The target is a DUF1876 domain-containing protein. Its binding site runs along one face of a helix and takes in neighboring strands and loops.

Target sequence: MNDETTNTPTRTKTWTLRVDLFEEGDVTKVHAVLDTGDNRLESRTEAHRNPHDPPAPEIGDEYAAGRALVDLGHQLLRFGTADAAANEPPLQG

The starting binder, a 67-residue minibinder with two helices: MNMPPAEAKQAIEEVMPAIKAEIESIEKKGLGADELLKALKELLKQLSELKKKVEKKIAEERAAAAN

Predicted structure:
């Protein structure tokens, strides 16, 4: 039973940032996704807990999550830099 | 693939609070993650600067269209 209409509703875009953490032994894996509807930026990181670190899973979580956010942020910098750099010479590395 | 400026602005606004929260969490817990903290703080500065450039470009495009 179809009662869909051909009306053009107000377009709504929902942007989400999701960070999932998976702890396996001394390894924390993180999957961070920034979903903009039209684009999907992803980062997968992991951190190994150093035996000299405090015996708290939080340090691995923070390292992996932090690195995932750094990676997502750098992807955004590249997108924005590429758009702005259309009028500027590239930097030498 | 490039993002439109308005889309880039929104993406930055979604990520920056998460970065700020991560920085605060690491500092509050005293985890001693100096290199990670430095990277997060530098990224936050760079994203803030990029956001200003994107906002300026949006405003310039709108001003040009109004002429």
């Amino acid at each position: 039973m179809n009662d869909e209409t051909t009306n053009t509703p107000t377009r709504t875009k929902t942007w989400t940032l999701r960070v999932d953490l998976f702890e396996e032994g001394d390894v924390t894996k993180v999957h961070a996704v920034l979903d903009t509807g039209d684009n999907r930026l992803e980062s997968r990181t992991e951190a190994h807990r150093n035996p000299h670190d405090p015996p708290a899973p939080e340090i691995g979580d923070e390292y992996a999550a932090g690195r995932a956010l750094v990676d997502l942020g750098h992807q955004l910098l590249r997108f924005g830099t590429a758009d702005a750099a259309a009028n500027e010479p590239p930097l030498q590395g | 693939m490039n993002m439109p400026p308005a889309e880039a602005k929104q993406a930055i606004e979604e990520v920056m609070p998460a970065i700020k929260a991560e920085i605060e969490s690491i500092e509050k817990k005293g985890l001693g993650a100096d290199e990670l903290l430095k990277a997060l703080k530098e990224l936050l500065k760079q994203l803030s600067e990029l956001k200003k450039k994107v906002e300026k470009k949006i405003a310039e495009e709108r001003a040009a269209a109004a002429n």

All structures and effects described here are computed, resting on a model's assessment of the predicted interface rather than on measurement. Each trial makes one or two swaps in the parent, the best binder so far.

What happens with E14M and L36R? Binder E14 hydrogen-bonds to the backbone of target L17 and touches target L34, while binder L36 rests on target Y63 and G66. The pair is predicted to impair binding, and no reliable pose emerges. Arginine may sit poorly near target R67, though either swap could be responsible.

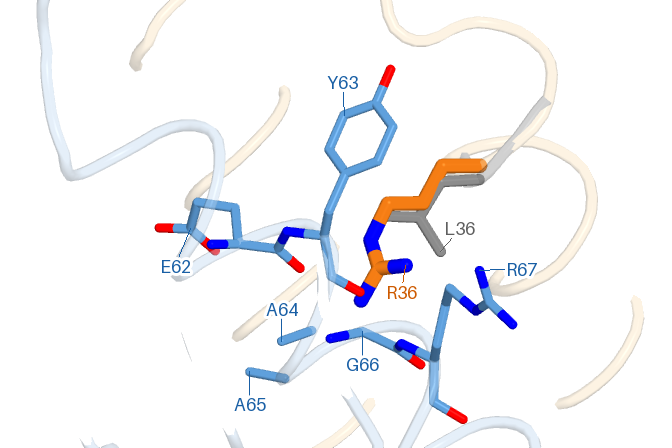
L36R is overlaid on the parent's pose, with the old side chain gray, the new one orange, and target residues including Y63, G66 and R67 blue. The close-ups each come from a single predicted structure, whose polar contacts are dashed; the description keeps to bonds found in a majority of the models.

How do M1L and S25Y fare? Binder M1 grazes target F79, and binder S25 hydrogen-bonds to target E62. The variant underperforms in silico. Its placement is uncertain, so contacts cannot explain why.

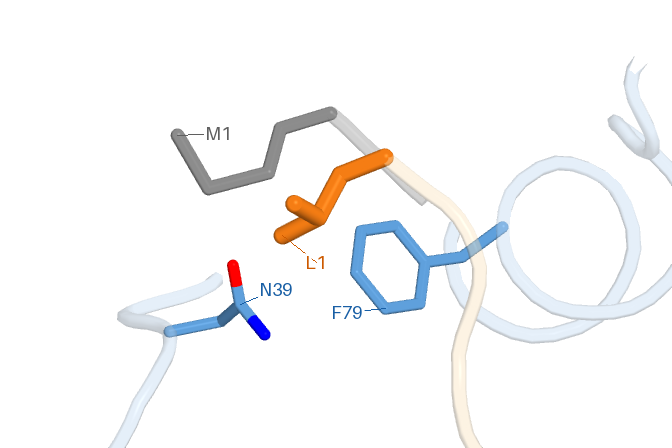
M1L is shown with target N39 and F79.

What does L40F do, on the second helix where leucine lies against target G66 and V70? The calculation disfavors it and settles on no clear pose. Glycine leaves the target's backbone exposed to close packing, and a rigid ring may be too bulky there.

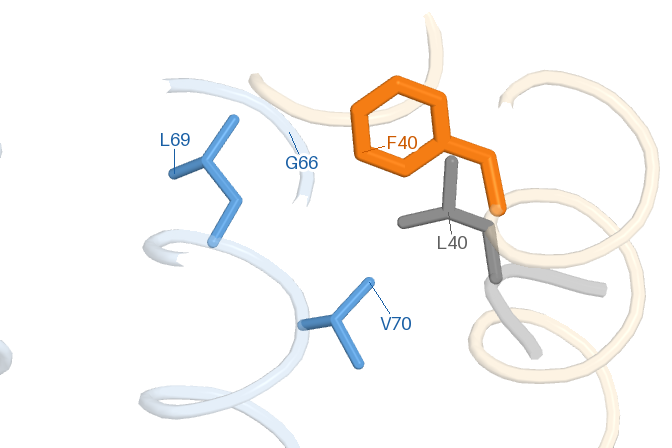
L40F appears beside target G66, L69 and V70.

What about L40Q with K29Y? Besides that same leucine, this replaces a lysine that touches target E58 and forms a salt bridge with target E62. The pair underperforms in silico, without a dependable pose. Burying a polar amide or losing the charge pair could each be costly.

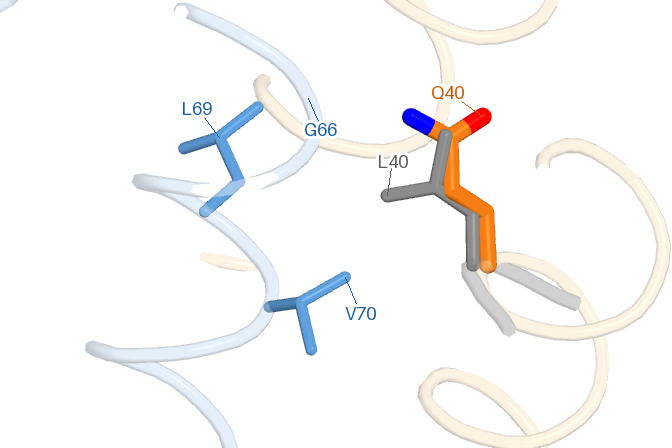
L40Q is overlaid on the parent's pose near target G66, L69 and V70.

How does the binder take L36S and Q46L? Its L36 covers target Y63 and G66, and its Q46 leans on target L77. Binding is predicted to suffer, and the arrangement is unresolved. Serine may cover too little of the target helix, but its effect is not isolated.

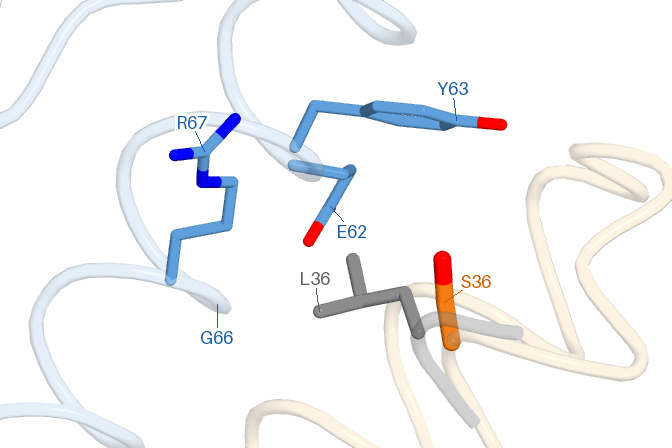
L36S is set on the parent's pose by target Y63, G66 and R67.

What follows from A18E, where alanine only brushes target L17 and L69? The swap is disfavored by the calculation, which cannot place the binder with confidence. This nonpolar spot probably offers little room or compensation for a charge.

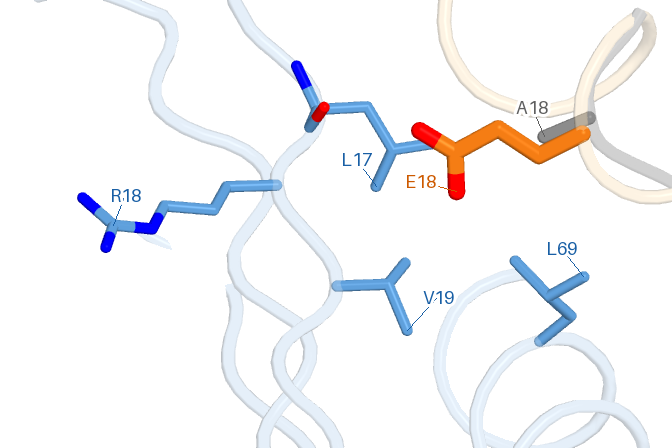
A18E is overlaid on the parent's pose near target L17, R18, V19 and L69.

What does S25Y do alone, replacing the serine that hydrogen-bonds to target E62? Predicted binding is about unchanged, and the parent stays. Tyrosine lies against target E62, but binder I26 and K29 lose their contacts, suggesting an even trade. The earlier setback with M1L therefore seems to stem from that swap or from the combination.

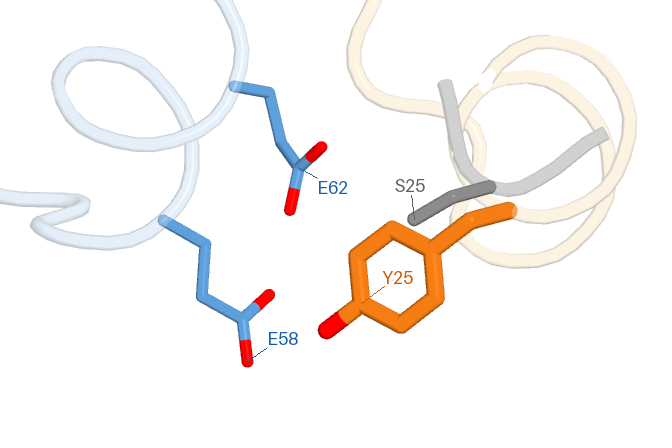
S25Y is shown with target E58 and E62.

How do M1S and Q10G compare with the parent? Binder M1 skims target F79, and binder Q10 rests on target W15. Together they are predicted to improve binding greatly, and both are carried forward. The serine only grazes target N39 and F79, and the glycine hardly meets target W15. These faint contacts do not explain the gain, and neither swap can be credited alone.

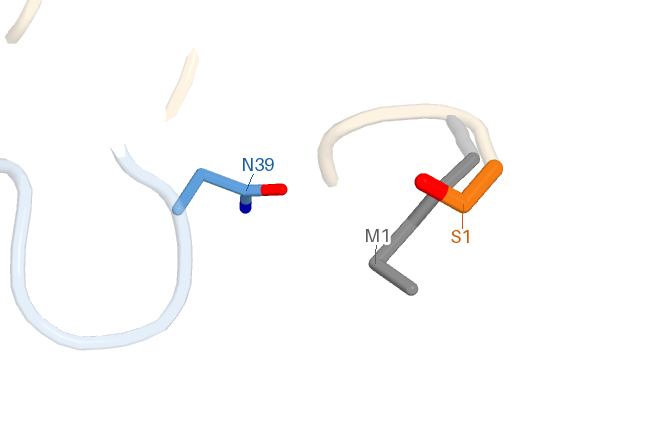
M1S appears beside target N39.

What comes of E7Y and Q46F? Binder E7 hydrogen-bonds to target T36 and N39, close to the like charge of target D38, while binder Q46 touches target L77. The calculation strongly disfavors the pair and yields no trustworthy pose. The loop hydrogen bonds may matter more than relief from repulsion, although the phenylalanine could also be at fault.

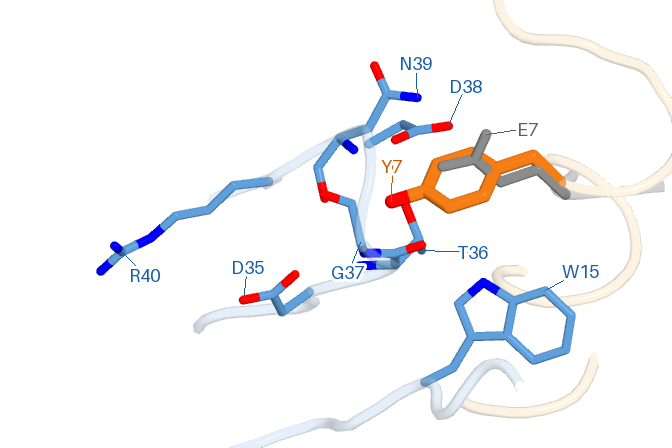
E7Y is set on the parent's pose among target W15, T36, D38 and N39.

And I26Q with L40S? In this parent, binder I26 makes slight contact with target E62, and binder L40 sits on target V70. The variant underperforms badly in silico, with its position uncertain. Every replacement of L40 has come with a loss, suggesting that leucine's size and nonpolar character both count.

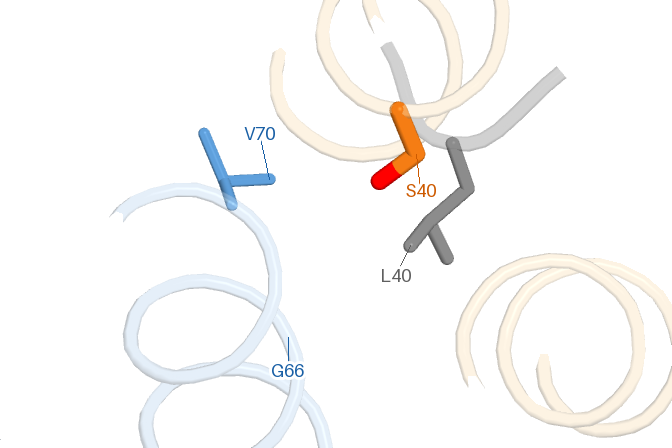
L40S is shown with target G66 and V70.

What is the effect of L43T, where leucine spans target V70, G73 and L77? It outperforms the parent in silico and is kept. Threonine retains the contact with target G73, while binder L40 gains one with target G66 and binder L47 with target G73. A shorter side chain opposite glycine plausibly lets the helices settle closer.

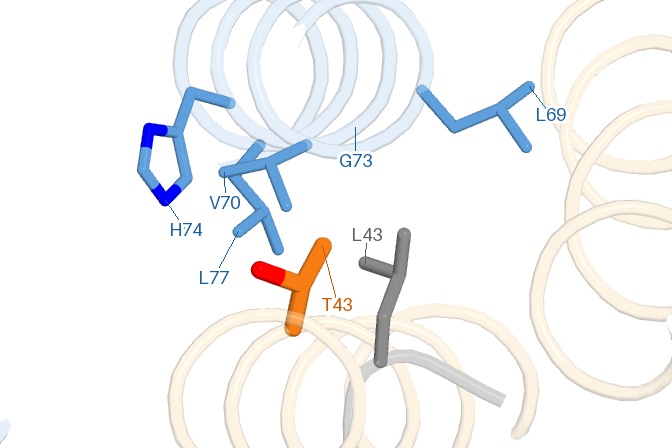
L43T appears with target V70, G73, H74 and L77.

How do I12K and L50A fare? Binder I12 brushes target L76, and binder L50 covers target L77 and G80. The pair is predicted to impair binding severely, leaving no clear docking arrangement. Alanine probably gives up useful packing, and lysine may bring charge too near a nonpolar patch.

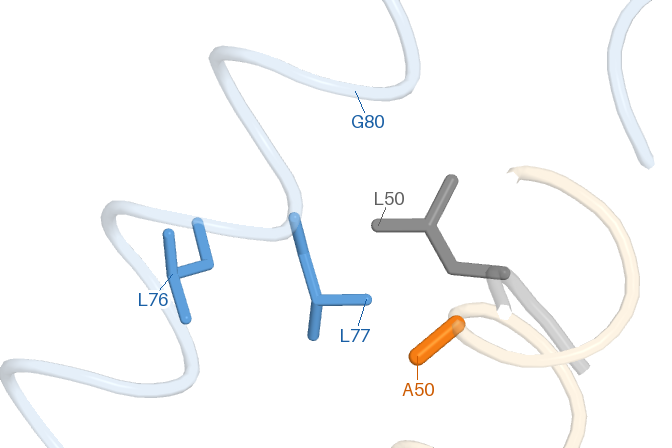
L50A is overlaid on the parent's pose by target L76, L77 and G80.

What about I19T and L36E? Binder I19 just reaches target L69, while binder L36 nestles against target Y63, G66 and R67. This variant is heavily disfavored by the calculation and cannot be placed reliably. As with arginine and serine, glutamate may be too polar for position 36, though each came with a second swap.

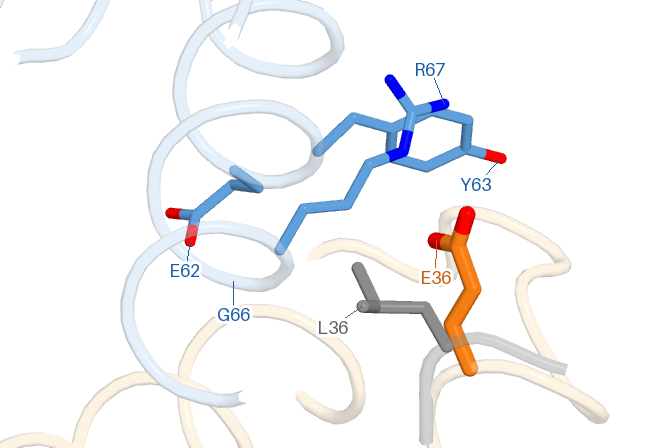
L36E is set on the parent's pose near target E62, Y63, G66 and R67.

What do A33Q and K53L bring? Binder A33, in the loop between the helices, touches target Y63, and binder K53 grazes target E88. Predicted binding falls sharply, and the pose is unresolved. A polar amide may suit the aromatic ring poorly, but the lost lysine could matter too.

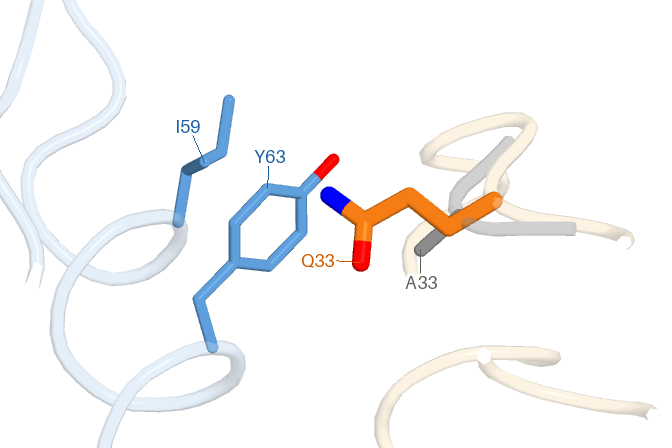
A33Q is overlaid on the parent's pose beside target I59 and Y63.

How does the binder respond to E14I and E22S? Its E14 now lies against target W15 and L34, and its E22 meets target G66 and L69 near the like charge of target E62. The calculation favors the pair, which becomes the parent. Isoleucine contacts target W15, L17 and L34, while serine only skims the target. Better nonpolar packing and less repulsion are both plausible contributors.

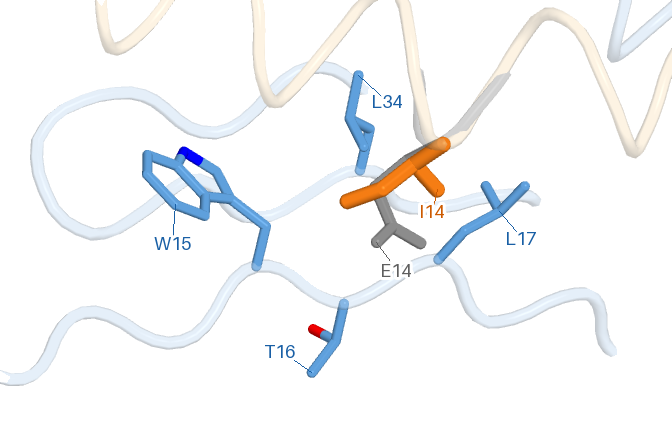
E14I is shown with target W15, L17 and L34.

What happens with S1F and I26R? Binder S1 lightly touches target F79, and binder I26 rests on target E62. The variant underperforms by a wide margin in silico. Phenylalanine reaches target F79 and G80, and arginine makes a backbone hydrogen bond with target E62. However, binder L31 loses target E62 and binder A33 loses target Y63, so loosening the connecting loop may outweigh the added contacts.

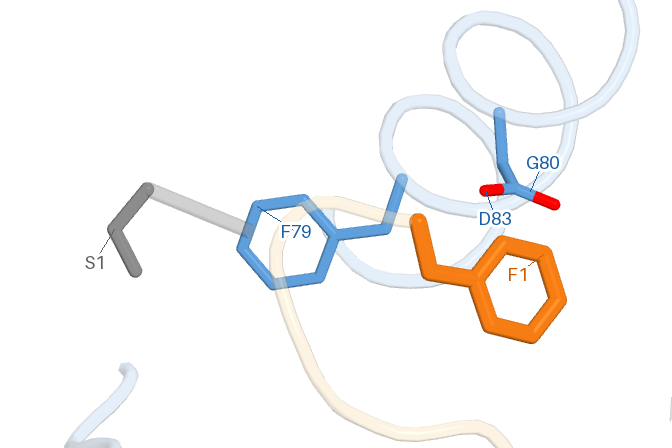
S1F appears near target F79, G80 and D83, with the parent laid onto the variant's pose.

What does K29T do, replacing the lysine in a salt bridge with target E62? The calculation is essentially indifferent, so lysine stays. Threonine hydrogen-bonds to the same glutamate, and one polar contact apparently stands in for another.

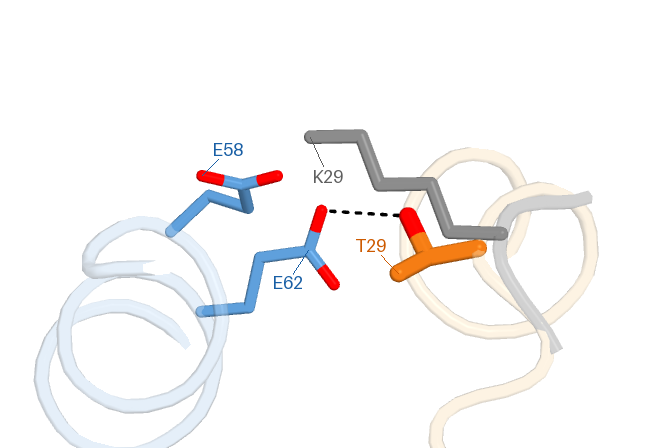
K29T is shown with target E58 and E62.

How do A8L and A33L compare with the parent? Binder A8 has no lasting target contact, while binder A33 meets target Y63. The swaps are predicted to improve binding, and both are kept. Binder L8 reaches target L76 and F79, binder L33 stays on target Y63, and binder L31 gains target E58. Added nonpolar coverage probably outweighs a lost hydrogen bond from binder E7 to the backbone of target N39.

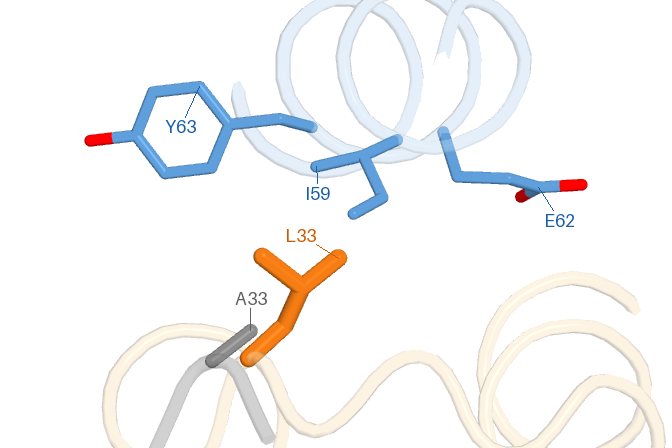
A33L appears beside target I59, E62 and Y63.

What follows from A6Y, where alanine scarcely reaches target W15? It performs about level with the parent in silico and is not kept. Tyrosine hydrogen-bonds to target K13, but at the rim of the site, competition from water may leave little benefit.

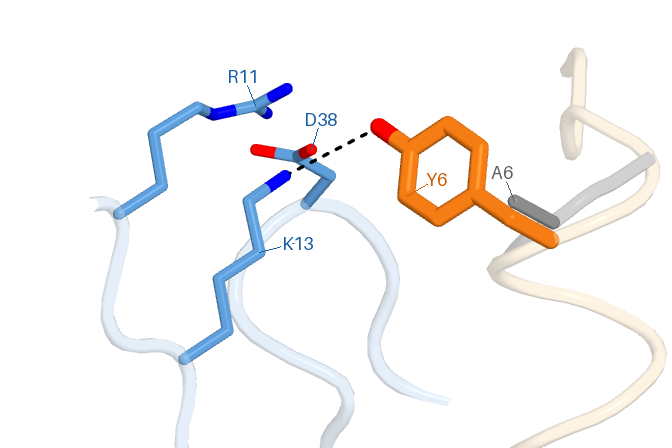
A6Y is shown with target R11, K13 and D38.

The best design overall carries M1S, A8L, Q10G, E14I, E22S, A33L and L43T, and it far outperforms the start in silico.

Its sequence: SNMPPAELKGAIEIVMPAIKASIESIEKKGLGLDELLKALKETLKQLSELKKKVEKKIAEERAAAAN

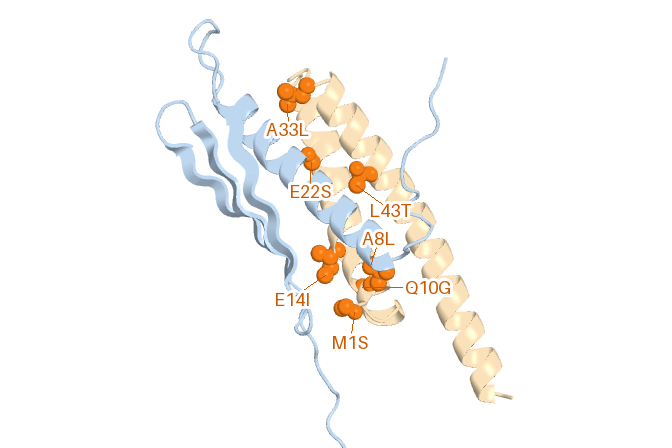
The final complex shows the target in pale blue and the binder in pale orange, with side chains that differ from the start as orange spheres.

For this target, the predictions favor a largely nonpolar binder face with carefully sized side chains. On the first helix, binder L8, A11, I14 and V15 cover the patch formed by target W15, L17, L34, L76 and F79. Leucines at binder positions 31, 33, 36, 40, 47 and 50 follow the target helix from E58 to G80. Small residues are favored at binder 18 and 43, with T43 facing target G73 and hydrogen-bonding to target H74 in the final model. Small residues at binder 1, 10 and 22 are also favored, though only as parts of paired swaps.

Polar contacts flank this face: binder E7 meets target T36 and N39, while binder S25 and K29 meet target E62 and tolerate some change. The predictions argue against an aromatic ring at binder 40 and an acid at 18. Less certainly, since these swaps had partners, they disfavor polar residues at binder 36 and 40, bulky nonpolar ones at 1, and the loss of binder E7 or L50.